Interviewer: The target is the ArnR1-like winged helix-turn-helix domain-containing protein from Sulfodiicoccus acidiphilus, and the starting binder is a nanobody. Residue numbers run sequentially along each chain as shown, not by an antibody numbering scheme.

Target: MRMLNKRELAIYLELRRKFGYLPFNIGDALSHMRPYFSPKVVLSVLRYLIKSGLVSEIDNFTFKLNDLEDYLFIDVVYPYLLRKASLRRRSQR

Starting binder: QVQLQESGGGLVQPGGSLRLSCAASGTTHPIYMLGWYRQAPGKERELVASIIYDEWIKYAESVEGRFTISRDNVKNTLYLQMNSLKPEDTAMYYCRDVDTDSWGQGTQVTVSS

Folding the sequences together gives this model.
């Protein structure tokens, strides 16, 4: 899974601010985001967030957010630290 | 106030086809979040197919590959093409505008020999 871009992070974090980790209706999410992004853009990002595990689909119209910190640790922080540890081992040989 | 009117139901033999329509009125803008539901006697109403902004189309497992949801934004009309119909598809079919939680009155589909 690739790192989230600025648009994806903004949409995730704004939805997190509005709804927390509570279930939300897709219509309410699209309406809330309307001042910033078209429904097409928001739906495209939501599809990727579901694929990445940051959003869970409860039913066709109801969703919830998952913890961003777990995503950042698993997909960004830990791989970066492992690479740094590998580089240090090589330079110390 | 959005008003929804289903049509196209009827009696058909197993393996046959029907095309349901849902005409929307009482609004000046397109309806983008729509679903088809069905309710068989003695059962709970279930989602059959949904479409959101032509980008997000989903089907119930029991109808996938046989049913196709579509819409005409100019006519503000939702369609459900039902192919390879089975007796278990017999139900009252409803369309729903998800944004306003508005329902039509339903159209009966009966599949029997």
């Amino acid at each position: 899974m690739r790192m989230l871009n600025k648009r994806e992070l903004a949409i995730y974090l704004e939805l997190r601010r509005k709804f927390g980790y509570l279930p939300f209706n897709i219509g309410d999410a699209l309406s809330h985001m309307r001042p910033y992004f078209s429904p097409k853009v928001v739906l495209s990002v939501l599809r990727y967030l579901i694929k990445s595990g940051l959003v869970s689909e409860i039913d066709n119209f109801t969703f919830k957010l998952n913890d961003l910190e777990d995503y950042l640790f698993i997909d960004v922080v830990y791989p970066y630290l492992l690479r740094k540890a590998s580089l240090r081992r090589r330079s110390q040989r | 106030q959005v008003q929804l009117q289903e049509s196209g139901g009827g009696l058909v033999q197993p393996g046959g086809s029907l095309r349901l329509s849902c005409a929307a009125s009482g609004t000046t803008h397109p309806i983008y979040m729509l679903g088809w539901y069905r309710q068989a006697p003695g059962k709970e109403r279930e989602l059959v197919a949904s479409i959101i902004y032509d980008e997000w189309i989903k089907y119930a497992e029991s109808v996938e590959g046989r049913f196709t949801i579509s819409r005409d934004n100019v006519k503000n009309t939702l369609y459900l093409q039902m192919n390879s119909l089975k007796p278990e598809d017999t139900a009252m079919y409803y369309c729903r505008d998800v944004d306003t939680d508005s329902w039509g009155q339903g159209t009966q589909v009966t599949v029997s020999s």

How does the starting design sit?

Designer: Mostly on its CDR2. Binder W56 reaches into a greasy patch made by the target's L43, L46, I50 and F63, and I52 and Y53 sit beside it, sharing L43. Around that patch the contacts turn polar: binder E55 forms a salt bridge with the target's K40, K58 forms one with E57, and S50 hydrogen-bonds to N60. M33 in CDR1 touches G27, while framework L47 and CDR3 V98 meet the loop residues N60 and F61. All of this comes from computation: no laboratory measurement stands behind the structures or the binding effects we discuss, so whether any design really binds is unknown.

Interviewer: Start with the tryptophan. What does W56I do?

Designer: W56 lies against L43, L46, I50 and F63 of the target. With isoleucine there, the modelled interaction gets weaker, and the incumbent stays. The prediction no longer settles on a reliable placement, so there are no new contacts to read. Isoleucine is still greasy but smaller and not aromatic, so it probably fills this patch less well.

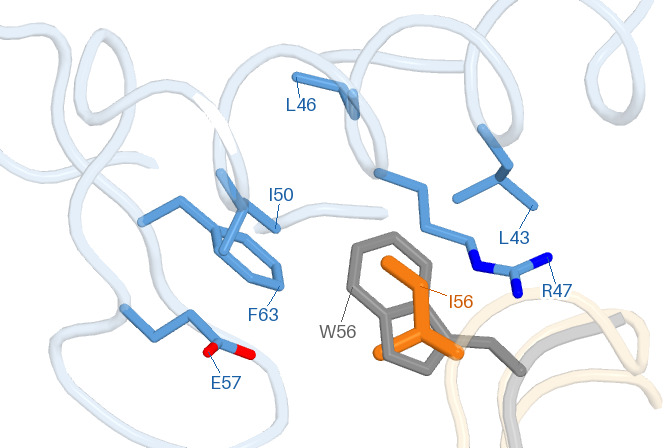
Close-up of W56I, with the old side chain in gray, the new one in orange and the target's L43, L46, R47, I50, E57 and F63 in blue. Each close-up shows one of several predicted models, with close polar atoms joined by dashes; the text goes by what most predictions agree on, which may be fewer bonds.

Interviewer: Next door, E55D shortens an acid. What is at stake there?

Designer: E55 touches the target's K40 and pairs with its charge, and its backbone hydrogen-bonds to the target's R47. For this mutant the modelled interaction holds about level, and the incumbent is kept. D55 keeps the backbone bond and now forms its salt bridge with R47 instead of K40. The likely reason is that the negative charge survives and finds another positive partner.

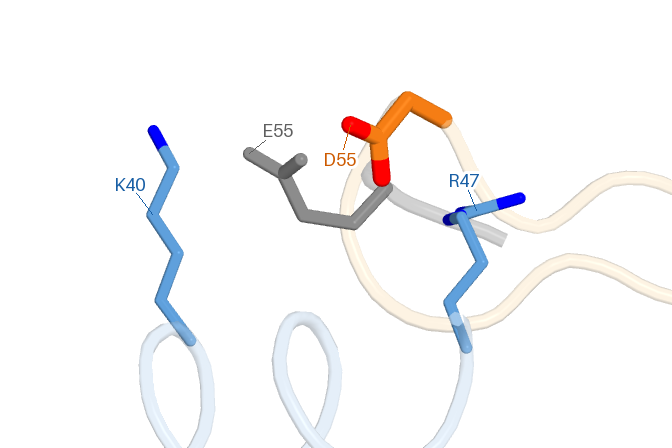
Close-up of E55D with the target's K40 and R47.

Interviewer: Now I52T, again on the starting design. What does I52 touch?

Designer: The target's L43 and F61, both greasy. The substitution makes the modelled interaction weaker, so I52 remains. No dependable placement emerges for T52. Threonine is smaller and more polar, which probably suits these neighbors poorly.

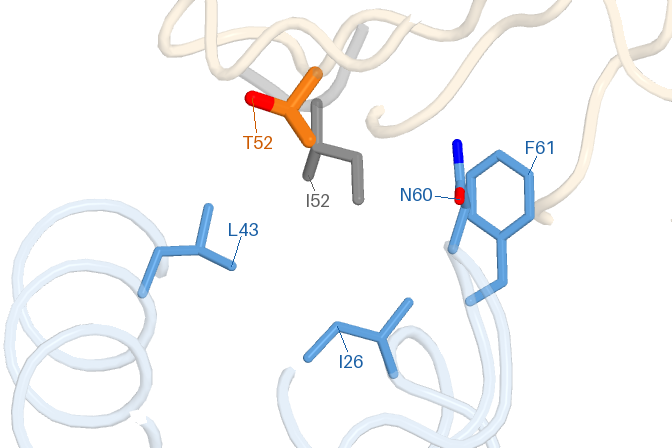
Close-up of I52T, the mutant laid onto the earlier design's pose, with the target's I26, L43, N60 and F61.

Interviewer: At the edge of CDR2, what about K58P?

Designer: K58 forms a salt bridge with the target's E57 and rests against N60. Proline leaves the modelled interaction weaker; the incumbent is unchanged. The predicted placement becomes unreliable. Proline carries no charge to answer E57, which is a plausible part of the loss.

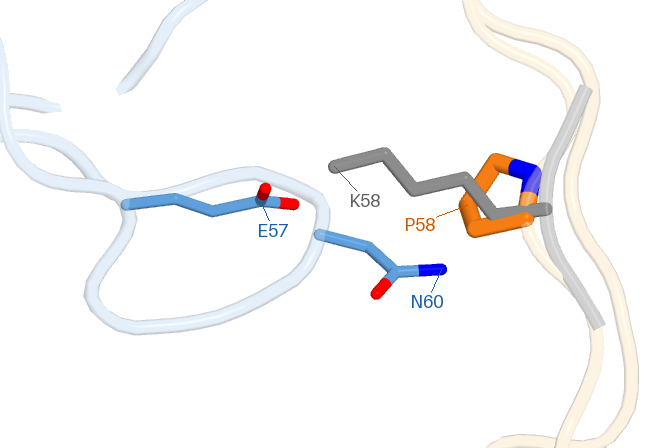
Close-up of K58P, the mutant laid onto the earlier design's pose, with the target's E57 and N60.

Interviewer: And K58L, which keeps a longer side chain at the same position?

Designer: The same contacts are at risk, the charge pair with E57 and the touch on N60. Once more the modelled interaction gets weaker, and K58 stays. L58 has no trustworthy placement either. Leucine is nonpolar, so it offers nothing suited to a charged E57 or a polar N60.

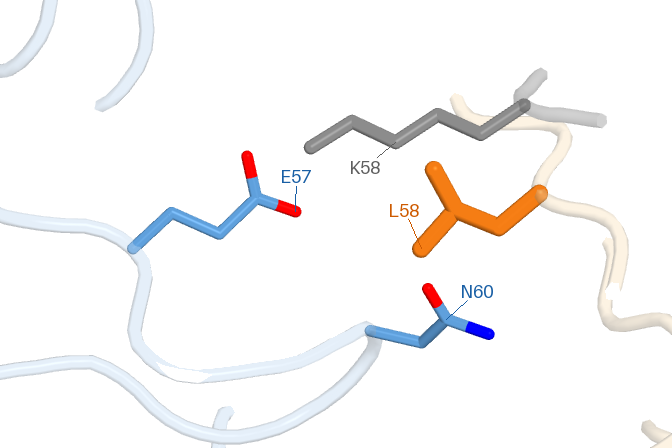
Close-up of K58L with the target's E57 and N60.

Interviewer: Over in CDR3, D99E adds length while keeping the charge. Does D99 do much?

Designer: Very little: it only grazes the target's G27. The modelled interaction is essentially unchanged by this substitution, and the incumbent keeps D99. E99 makes no lasting contact with the target. The position seems to lie at the margin, where swapping one acid for another matters little.

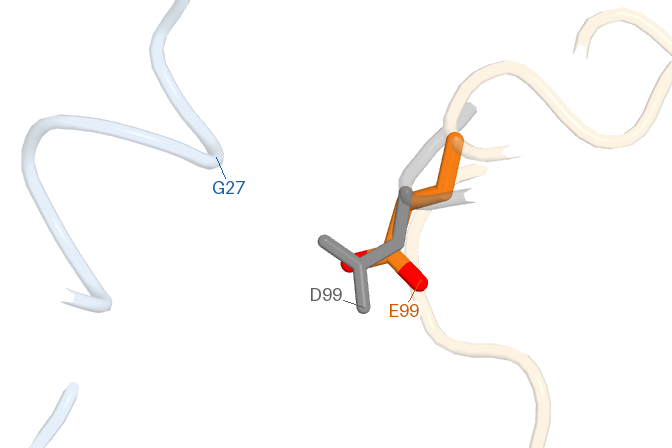
Close-up of D99E with the target's G27.

Interviewer: Back to CDR2 for Y53T. What does the tyrosine hold?

Designer: Y53 lies against the target's L30, P39 and L43. The mutant comes out about even with the incumbent in modelled strength, so Y53 is retained. The binder does shift, though. T53 now touches K40, K58 reaches F61, Y59 gains a backbone hydrogen bond to N60, and R96 forms a salt bridge with the target's D28. In exchange, L47 loses N60, and S50 loses both N60 and F61. The gains elsewhere may offset what the smaller side chain gives up.

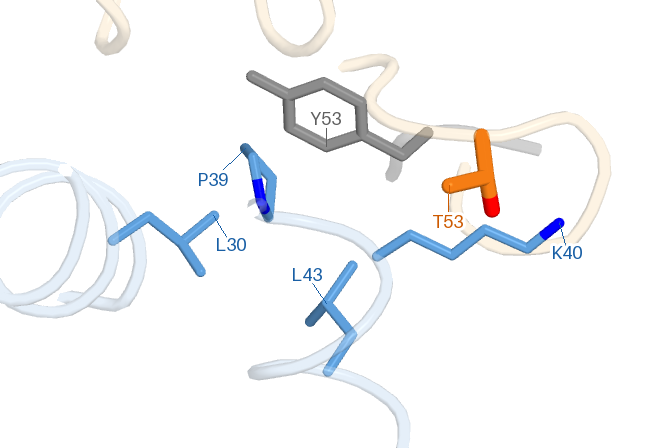
Close-up of Y53T with the target's L30, P39, K40 and L43.

Interviewer: Return to position 58. K58Y trades the charge for an aromatic ring with a hydroxyl. What follows?

Designer: K58 still has its salt bridge with E57 and its contact with N60 in the incumbent. With tyrosine, the modelled interaction stays about the same, and K58 is kept. Y58 holds on to N60 but gives up the salt bridge, and S50 loses its hydrogen bond to N60. Unlike leucine or proline, tyrosine brings a polar group, which may be why it is tolerated beside N60.

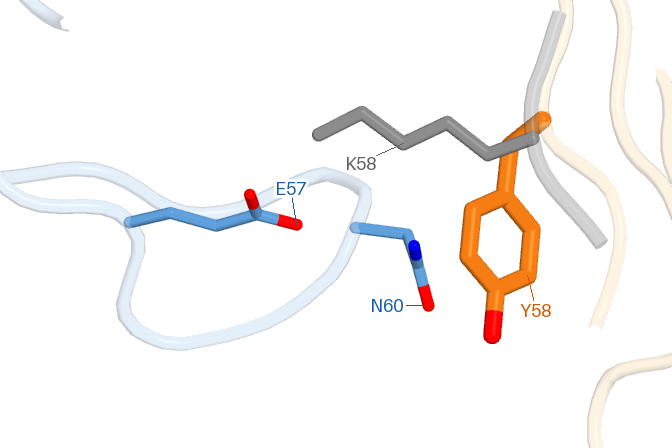
Close-up of K58Y with the target's E57 and N60.

Interviewer: V98L is a small step up in size within CDR3. What is V98 doing?

Designer: It rests against the target's F61. The modelled interaction gets weaker with leucine, and V98 stays in the incumbent. L98 ends up without a placement to rely on. Both residues are greasy, so polarity cannot explain it; the extra bulk may be unwelcome, but the contacts do not settle the matter.

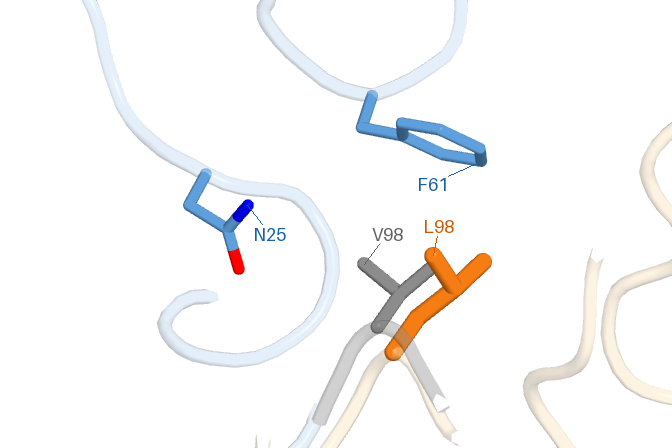
Close-up of V98L with the target's N25 and F61.

Interviewer: E55P revisits the acid. What does it remove?

Designer: E55 supplies the salt bridge to K40 and the backbone hydrogen bond to R47. In this mutant the modelled interaction weakens, and the incumbent holds. The prediction gives no consistent position for P55. Aspartate kept a negative charge and held level, while proline has none, so the missing charge is a reasonable suspect.

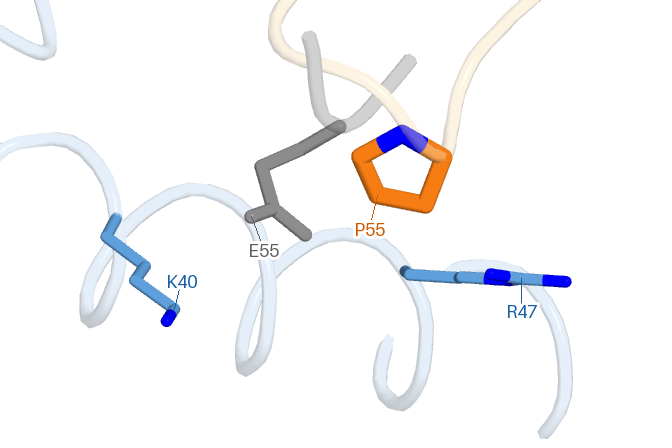
Close-up of E55P with the target's K40 and R47.

Interviewer: I52W goes the opposite way from threonine, to something large and greasy. How does it fare?

Designer: I52 sits against L43 and F61 of the target. A weaker modelled interaction is the result, and I52 is carried on. W52 has no settled placement. Tryptophan is much bulkier than isoleucine, so it may simply be too large for the space.

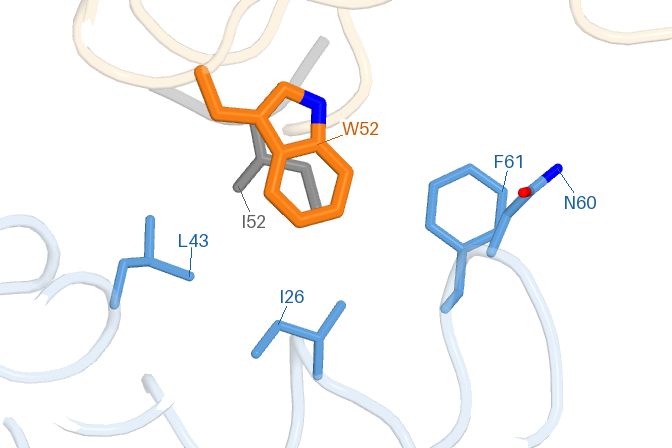
Close-up of I52W with the target's I26, L43, N60 and F61.

Interviewer: L34I is in CDR1. Is that residue even at the interface?

Designer: Only marginally, with a faint contact to the target's F61. The modelled interaction shows no real change, and L34 stays. I34 keeps the same faint contact. The two side chains are alike in size and greasiness, which fits the flat result.

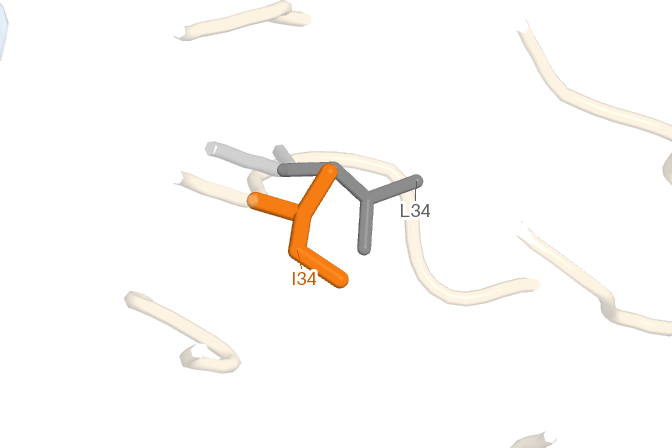
Close-up of L34I, where no target residue is close enough to be drawn.

Interviewer: Then Y53K, a positive charge where the tyrosine sits?

Designer: Y53 covers the target's L30, P39 and L43. Lysine makes the modelled interaction weaker, and the incumbent keeps its tyrosine. K53 has no placement worth reading. A positive charge beside greasy residues, with the target's own K40 nearby, is likely unfavorable; uncharged threonine did not bring the same penalty.

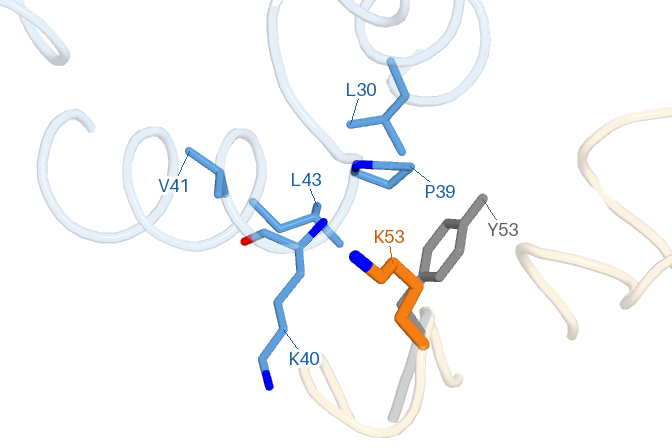
Close-up of Y53K, the mutant laid onto the earlier design's pose, with the target's L30, P39, K40, V41 and L43.

Interviewer: M33I, in CDR1, swaps one greasy residue for another. What does M33 touch?

Designer: The target's G27. Here the modelled interaction gets much stronger, and I33 joins the incumbent. I33 leaves G27 and meets I26 and F61 instead. I52 also gains I26, while Y53 loses L43. A plausible reading is that I33 finds larger greasy partners than glycine can offer.

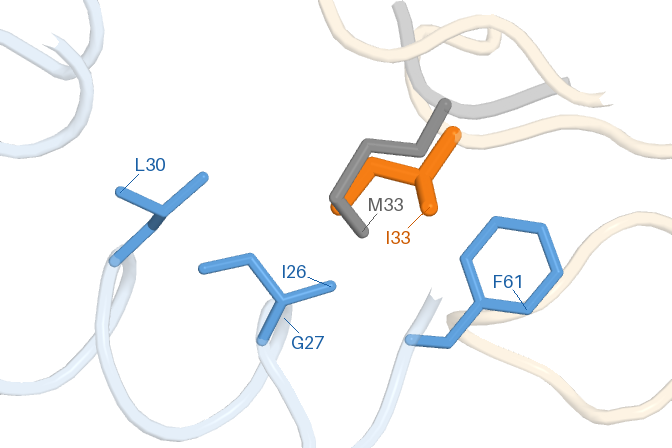
Close-up of M33I with the target's I26, G27, L30 and F61.

Interviewer: With I33 in place, W56F changes the tryptophan to a smaller aromatic. What does W56 hold now?

Designer: The target's L43, L46, R47, I50 and F63. The modelled interaction gets stronger again, so the incumbent now carries I33/F56. F56 keeps every one of those partners. Y53 regains L43, though E55 loses its touch on K40. Phenylalanine stays greasy and aromatic with less bulk, which may suit the patch better.

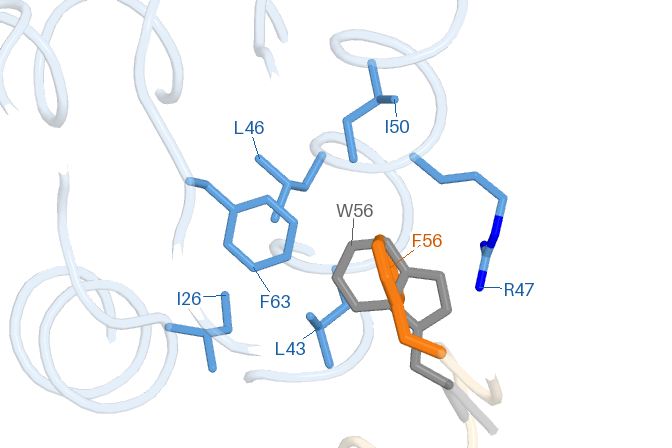
Close-up of W56F with the target's I26, L43, L46, R47, I50 and F63.

Interviewer: On that I33/F56 design, L34A trims the CDR1 leucine. What is there to lose?

Designer: Just the faint contact with F61. Predicted binding improves: the modelled interaction becomes stronger, and A34 is carried forward with I33/F56. A34 itself still only grazes F61, and E55 touches K40 again. The direct contacts do not explain the gain; alanine's smaller size may let neighboring parts settle better, but that is a guess.

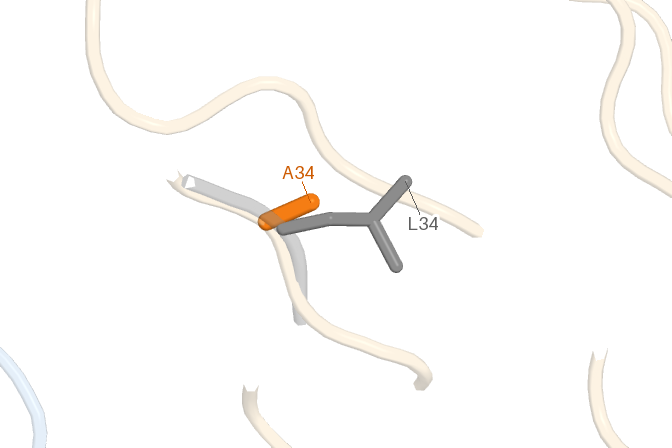
Close-up of L34A, where no target residue is close enough to be drawn.

Interviewer: I52T comes up again, now on I33/A34/F56. Does the new background change things?

Designer: I52 now touches I26 as well as L43 and F61. The modelled interaction gets much weaker, and the incumbent stays as it is. As before, T52 yields no dependable placement. A smaller, more polar side chain again looks like a poor match for greasy neighbors.

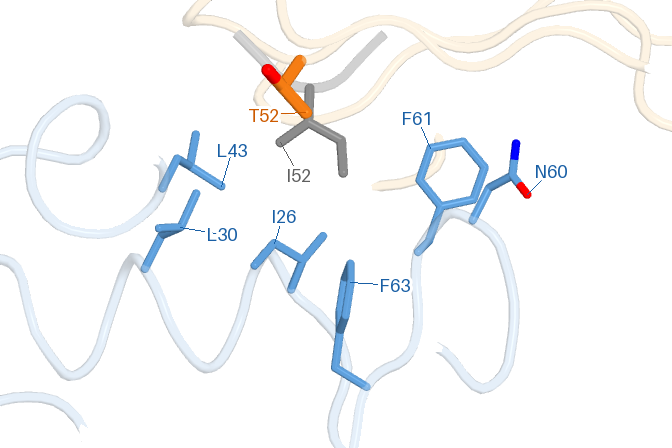
Close-up of I52T, the mutant laid onto the earlier design's pose, with the target's I26, L30, L43, N60, F61 and F63.

Interviewer: So which design stands at the end?

Designer: The starting nanobody with M33I/L34A/W56F. Its modelled interaction is much stronger than the starting design's, and its predicted placement is confident. E55 now forms its salt bridge with the target's R47 while still touching K40, and K58 keeps its pairing with E57.

Final binder: QVQLQESGGGLVQPGGSLRLSCAASGTTHPIYIAGWYRQAPGKERELVASIIYDEFIKYAESVEGRFTISRDNVKNTLYLQMNSLKPEDTAMYYCRDVDTDSWGQGTQVTVSS

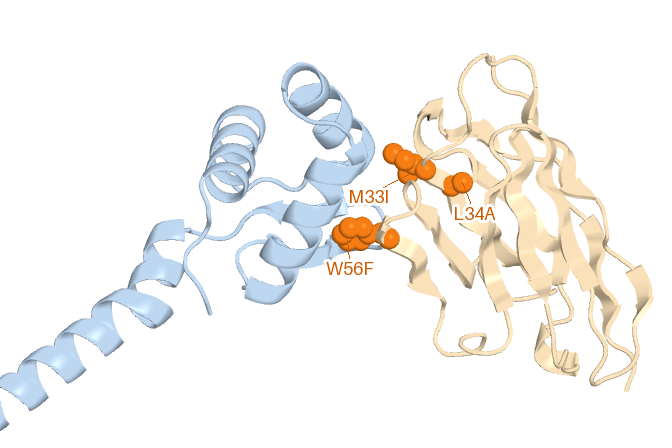
The whole final complex, with the target in pale blue, the binder in pale orange and the side chains that differ from the start as orange spheres.

Interviewer: What does this target want from a binder?

Designer: The predictions favor a greasy center with matched charges around it. Position 56 wants an aromatic: phenylalanine does better than tryptophan once I33 is present, while isoleucine fails in the starting design. Position 52 favors isoleucine against I26, L43 and F61; threonine is too small and polar in both backgrounds, and tryptophan is probably too big. At position 33, isoleucine is the one tested change, and a strongly favored one.

Interviewer: And around that center?

Designer: Position 55 wants an acid facing K40 and R47, with glutamate and aspartate about equal and proline unfavorable. Position 58 accepts lysine or tyrosine near E57 and N60, but not leucine or proline, so the salt bridge seems helpful rather than essential. At position 53, tyrosine and threonine come out level; lysine is best avoided. V98 is better left alone than enlarged to leucine. Position 34 favors alanine with I33/F56 present, for reasons the contacts leave open, and position 99 tolerates either acid.